# Reading a nanobody's interface with a bacterial antitoxin

The starting design was a 114-residue nanobody modelled against the helices of a bacterial antitoxin. Every structure and outcome here reflects a computational prediction, not a laboratory measurement.

Target sequence: MDRISVNPQIHFGKPCIALTRITVQSVLELLNEGLSFAEIIQDYYPDLQVEDIRACLQYAIALVAAEDVHLALANS

Starting nanobody: QVQLVESGGGLVQAGGSLRLSCAASGSIAGALILGWYRQAPGKQRELVAAILIDGEILYADSVKGRFTLSRDNAKNTVYLQMNSLKPEDTAVYYCNVLYRGNYWGQGTQVTVSS

Residues are numbered sequentially along each chain, without an antibody numbering scheme. In the nanobody's first binding loop, CDR1, Leu32 rested on the target's Leu28, Leu31 and Asn32, and Ile33 on its Ala60 and Ile61. CDR2 lay against the target's Phe37, Leu57 and Gln58, with the binder's Asp54 and Glu56 both forming salt bridges to the target's Arg54. The framework took part too: its Tyr37, Leu47 and Trp104 covered the target's Ile61, Val64 and Ala65, and its Arg45 paired with the target's Glu67.

Each mutant was made from the best design so far, called the reference, and compared with it. Changes always refer to the nanobody.

## CDR1 and CDR3 on the target's helices

The first mutant combined I33V in CDR1 with R100H in CDR3 and was predicted to bind better than the start. The smaller Val33 kept contact with the target's Ile61 but gave up Ala60. His100 settled against the target's Asn32, which Arg100 had only grazed along with the target's tail. Either change could have been responsible, and both entered the reference.

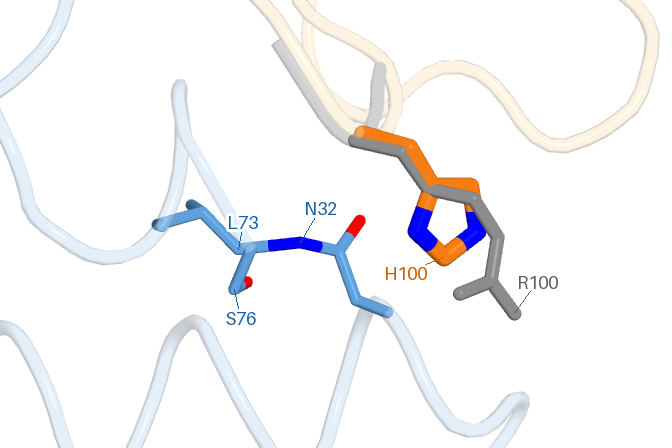
R100H near the target's Asn32, Leu73 and Ser76, with the old side chain gray, the new one orange and target residues blue. Each close-up shows one of several predicted models, with close polar atoms joined by dashes; only those that persist from model to model count as bonds in the text.

L32D in CDR1, together with N102M in CDR3, scored far below the reference and gave no reliable pose. The binder's Leu32 had nestled among the target's Leu28, Leu31, Asn32 and Leu57, whereas Asn102 had only brushed the target's Val64. Burying a carboxylate among leucines is costly, which makes L32D the likelier cause, though it was not tested alone.

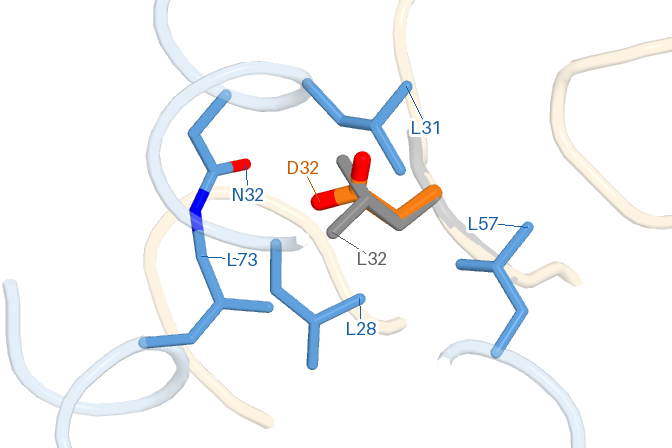
L32D laid onto the earlier pose, among the target's Leu28, Leu31, Asn32 and Leu57.

## CDR2 around the target's Arg54

E56F alone had a positive predicted effect. Glu56 had formed a salt bridge with the target's Arg54, and Phe56 packed against that residue instead. An arginine offers a flat guanidinium group and a hydrocarbon stem as well as a charge, and covering these may have been worth more than an additional ion pair. The gain came even though the binder's Tyr37 lost its hydrogen bond to the backbone of the target's Ile61. Phe56 was carried forward.

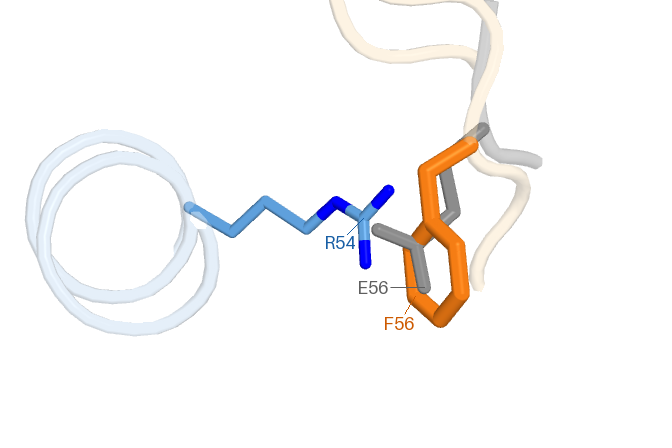
E56F beside the target's Arg54.

A mutant carrying D54L and, in CDR3, Y103P was predicted to bind far worse, and could not be placed with confidence. Asp54 had touched the target's Phe37 and supplied the remaining salt bridge to its Arg54, which leucine cannot form. Tyr103 had made no steady contact, but proline might have disturbed the backbone, so the cause was ambiguous.

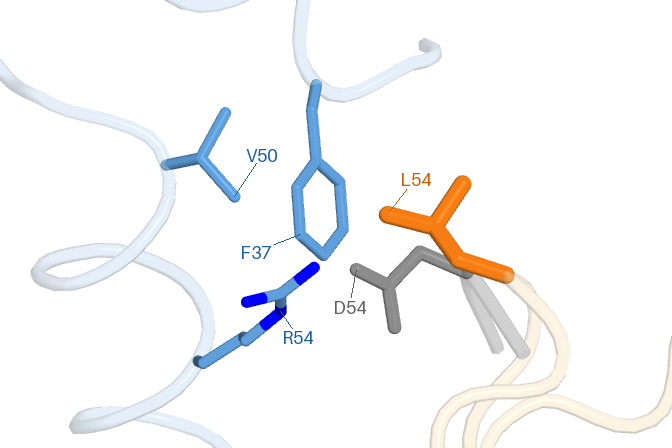
D54L laid onto the earlier pose, near the target's Phe37, Val50 and Arg54.

Restoring two starting residues through F56E and H100R gave a mutant that scored below the reference. Glu56 traded packing for its former salt bridge with the target's Arg54. Arg100 hydrogen-bonded with the target's Asn32, where histidine had simply packed, and the binder's Tyr37 regained its backbone hydrogen bond. These added polar contacts did not add up to a better design, plausibly because the packing of Phe56 was gone.

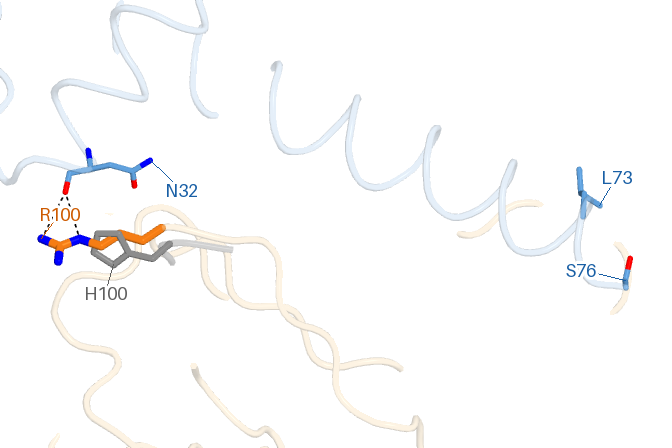
H100R near the target's Asn32, Leu73 and Ser76.

For D54E with L58H, both in CDR2, the predicted effect was strongly negative. Glu54 preserved the salt bridge to the target's Arg54 and the contact with its Phe37, but the binder's neighbouring Ile53 came away from Phe37. His58 only skimmed the target's Gln58, on which leucine had packed. The longer acid, the more polar histidine or both may have unseated the loop.

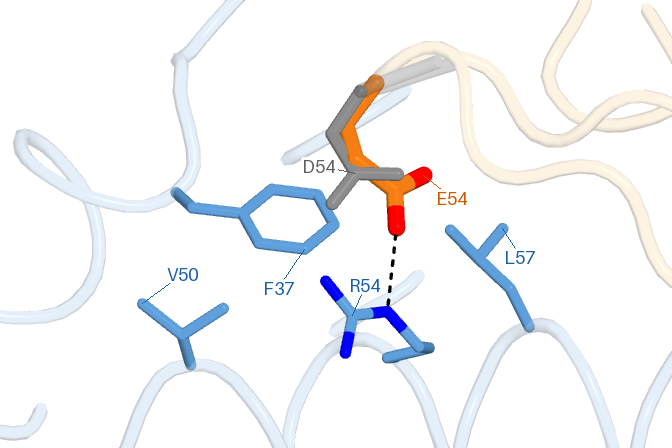
D54E among the target's Phe37, Val50, Arg54 and Leu57.

L52V in CDR2 and L98I in CDR3 together scored far below the reference. Leu52 had spanned the target's Arg54 and Leu57, while the shorter valine reached only Leu57. Position 98 shifted from a faint contact with the target's Ala60 to one with Val64, and the binder's Arg45 switched from the target's Glu67 to Asp68. Both changes put a branch next to the backbone, so keeping side chains hydrophobic did not preserve their shape. Their separate effects were unknown.

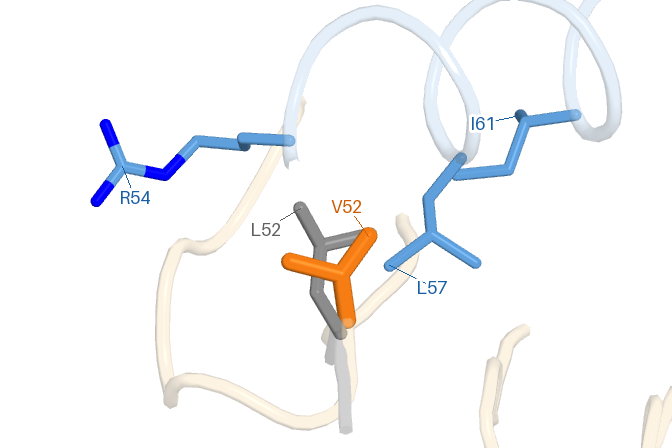
L52V beside the target's Arg54, Leu57 and Ile61.

Pairing F56L with G101P in CDR3 left predicted binding about the same. Leu56 packed on the target's Arg54 as phenylalanine had. Pro101 lost glycine's fleeting contacts with the target's Leu73 and Ala74, and the binder's His100 left the target's Asn32. The result suggested that position 56 did not need a ring, and the reference stayed as it was.

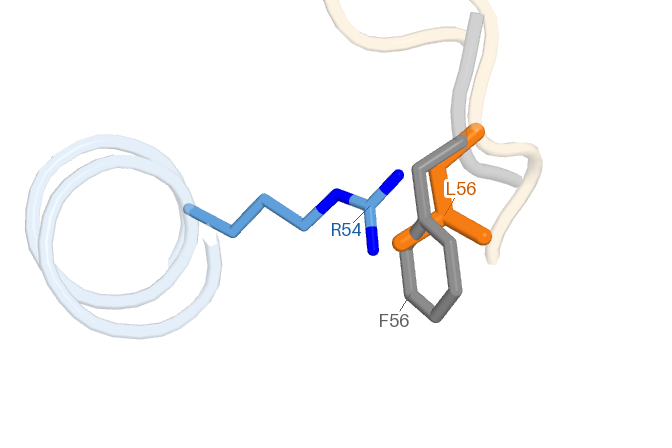
F56L beside the target's Arg54.

D54N, made on its own, was predicted to bind far worse. No dependable pose remained. Asparagine is nearly the same size and shape as aspartate but is neutral, so this comparison pointed to the charge facing the target's Arg54 as the important feature.

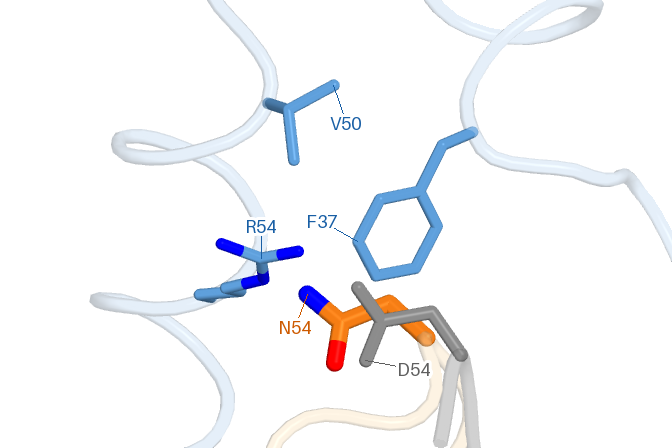
D54N laid onto the earlier pose, near the target's Phe37, Val50 and Arg54.

The single change D54Q also scored far below the reference, with no trustworthy placement. Glutamine can make hydrogen bonds and reaches further than aspartate, but evidently neither property replaced the salt bridge to the target's Arg54.

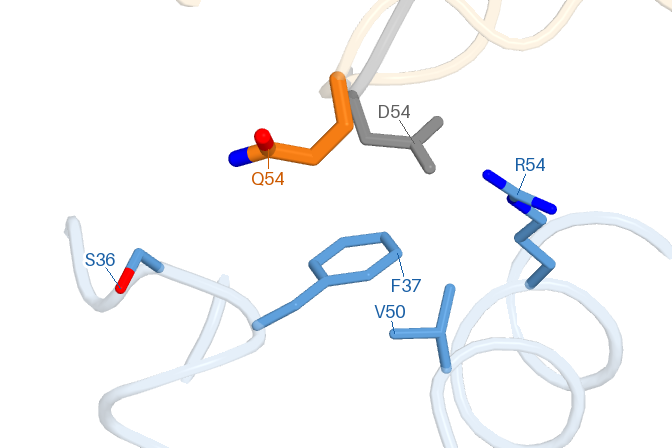
D54Q laid onto the earlier pose, near the target's Ser36, Phe37, Val50 and Arg54.

## CDR3 and the neighbouring loops

Y99S with H100R, both in CDR3, was predicted to bind better. Tyr99 had made no steady contact, and Ser99 only brushed the target's Asn32 and Leu73. Arg100 packed on the target's Asn32, as histidine had, and added a hydrogen bond to its backbone. Nearby, the binder's Leu98 now rested on the target's Val64 and Val69. Removing the bulky tyrosine may have let the loop settle closer, although the two changes were not separated. This mutant became the reference.

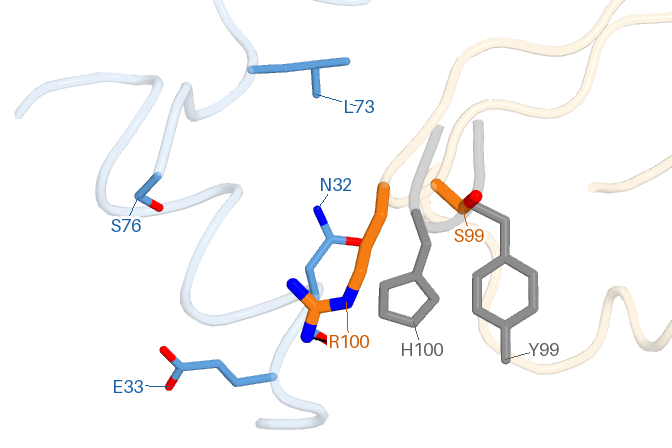
H100R and Y99S near the target's Asn32, Glu33, Leu73 and Ser76.

The predicted effect of F56E with S99D was negative. Glu56 both touched the target's Arg54 and formed a salt bridge with it, while Asp99 remained as peripheral as serine. The binder's Leu98 and Asn102 lost the target's Val69, with Leu98 picking up Leu71. Either new acid could have contributed to the decline.

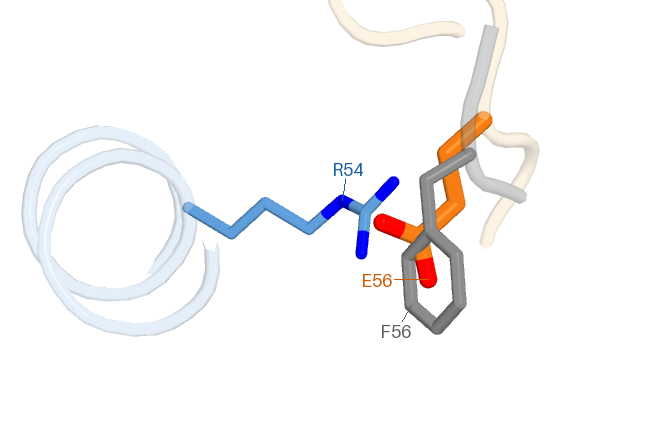
F56E, from the mutant also carrying S99D, beside the target's Arg54.

F56E by itself scored below the reference too, so this change was enough to cause a decline. The salt bridge to the target's Arg54 returned, but the binder's Leu52 lost its packing on that arginine and Leu98 lost the target's Val69. With Asp54 already answering the charge, a nonpolar neighbour appeared more useful than another acid.

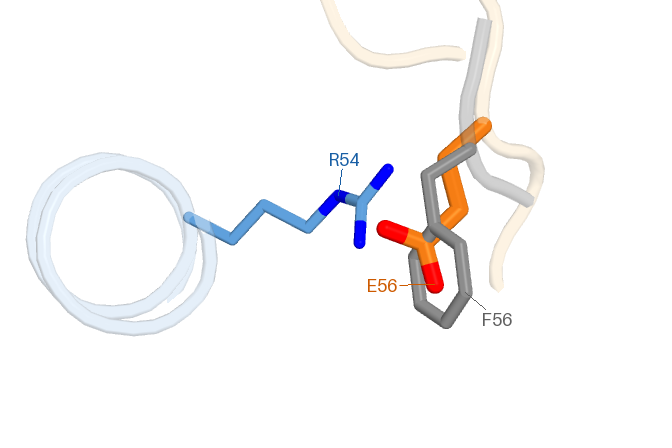
F56E alone beside the target's Arg54.

A50P in CDR2 with R100G in CDR3 was predicted to bind far worse. Pro50 pressed on the target's Ile61, which alanine had hardly reached. Gly100 made a hydrogen bond to the target's Asn32 through its own backbone but had no side chain to pack there. The binder's Leu32 also lost the target's Leu28 and Asn32, and Tyr37 lost the target's Val64. Proline restricts a backbone and glycine loosens it, so either could have caused this wider shift.

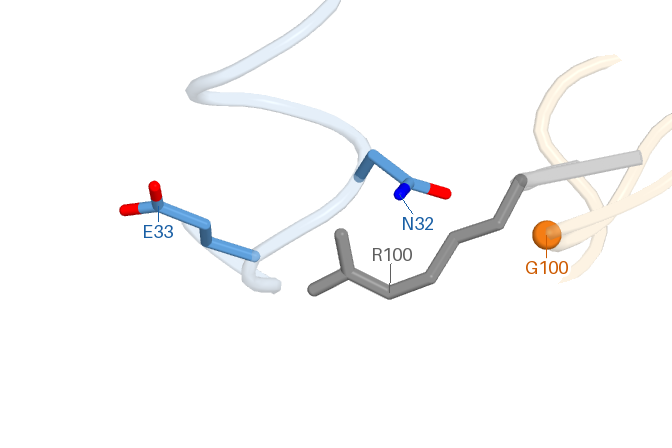
R100G near the target's Asn32 and Glu33.

## Across the CDR1 and CDR2 contacts

The mutant with L32K and D54M scored far below the reference and yielded no credible pose. Lysine brought a charge to the spot among the target's Leu28, Leu31 and Leu57, while methionine removed the charge facing its Arg54. The other results at position 54 suggested that D54M could have sufficed, so little could be concluded about lysine.

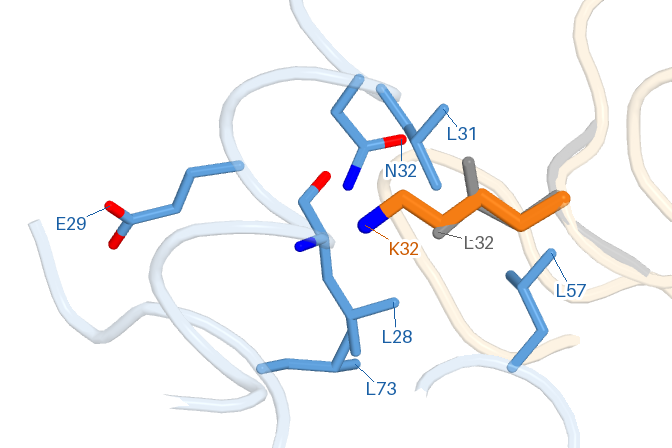
L32K laid onto the earlier pose, near the target's Leu28, Glu29, Leu31, Asn32 and Leu57.

Combining V33I with S99R had a negative predicted effect. Ile33 kept valine's contacts with the target's Leu57 and Ile61 and added Ala60. Arg99 found no steady partner, losing serine's light touch on the target's Asn32 and Leu73, and the binder's Leu98 slipped off the target's Val64. This fitted the idea that a small residue at 99 helps CDR3 settle, but a cost from isoleucine could not be excluded.

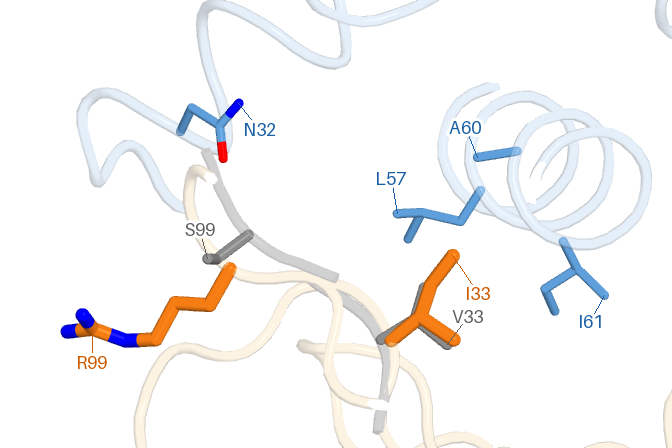
V33I and S99R near the target's Asn32, Leu57, Ala60 and Ile61.

F56L on its own scored level with the reference. Leucine again took over the packing on the target's Arg54, supporting the view that nonpolar bulk mattered here more than aromaticity. Phe56 was retained.

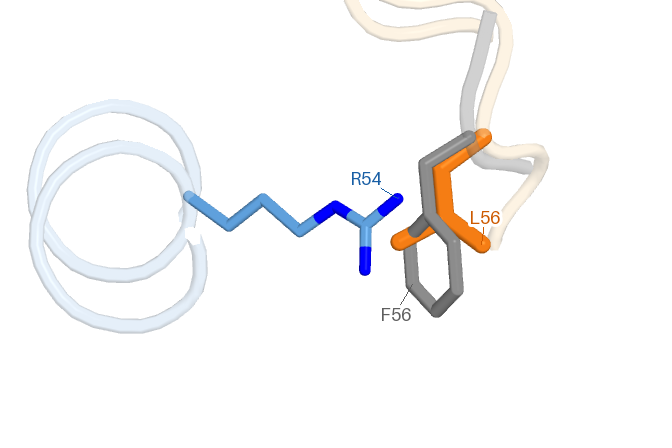
F56L alone beside the target's Arg54.

L32R alone was predicted to bind far worse, leaving no convincing pose. Leucine had fitted against the target's Leu28, Leu31, Asn32 and Leu57, and a long, charged arginine probably could not be accommodated there. Together with the aspartate and lysine mutants, this suggested that the patch rejects charge of either sign, though only arginine was tested in isolation.

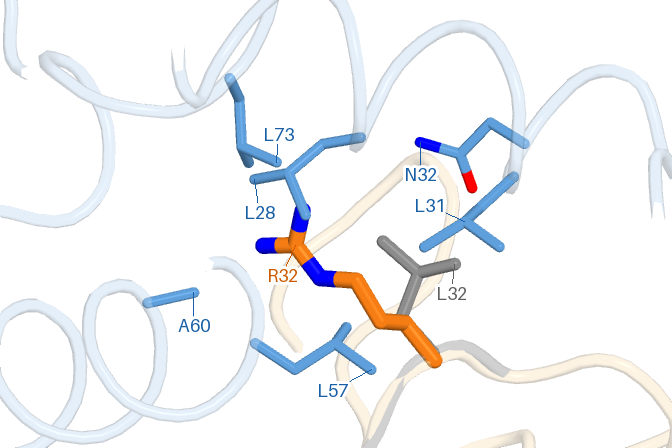
L32R laid onto the earlier pose, among the target's Leu28, Leu31, Asn32, Leu57 and Ala60.

## The whole interface

The best design overall came from the Y99S and H100R mutant. It differed from the start by I33V, E56F and Y99S, since position 100 had returned to arginine. It was predicted to bind far better than the start, and its interface was modelled with confidence.

Final nanobody: QVQLVESGGGLVQAGGSLRLSCAASGSIAGALVLGWYRQAPGKQRELVAAILIDGFILYADSVKGRFTLSRDNAKNTVYLQMNSLKPEDTAVYYCNVLSRGNYWGQGTQVTVSS

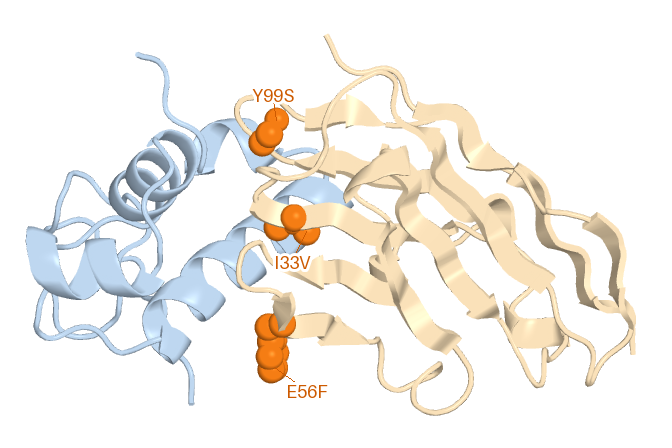
The final complex, with the target pale blue, the binder pale orange and side chains that differ from the start as orange spheres.

The predictions favored two anchors on the binder: Leu32 in the target's patch of Leu28, Leu31 and Leu57, and Asp54 paired with the target's Arg54. Around that arginine they favored nonpolar packing, with phenylalanine or leucine at binder position 56 and, less certainly, Leu52. Hydrophobic cover of the target's Ile61 and Val64 came from the binder's Val33, Tyr37, Leu47 and Trp104, though the framework residues among these were never varied.

In CDR3, the favored combination was a small Ser99 beside Arg100, which hydrogen-bonded to the backbone of the target's Asn32, with the binder's Leu98 lying on the target's Val64, Val69 and Leu73. Support for this arrangement, as for Val33, came only from paired changes.

On the binder, the predictions argued against a charge at 32, a neutral residue at 54 and glutamate at 56. More tentatively, they disfavored a longer acid at 54 and bulk at 99.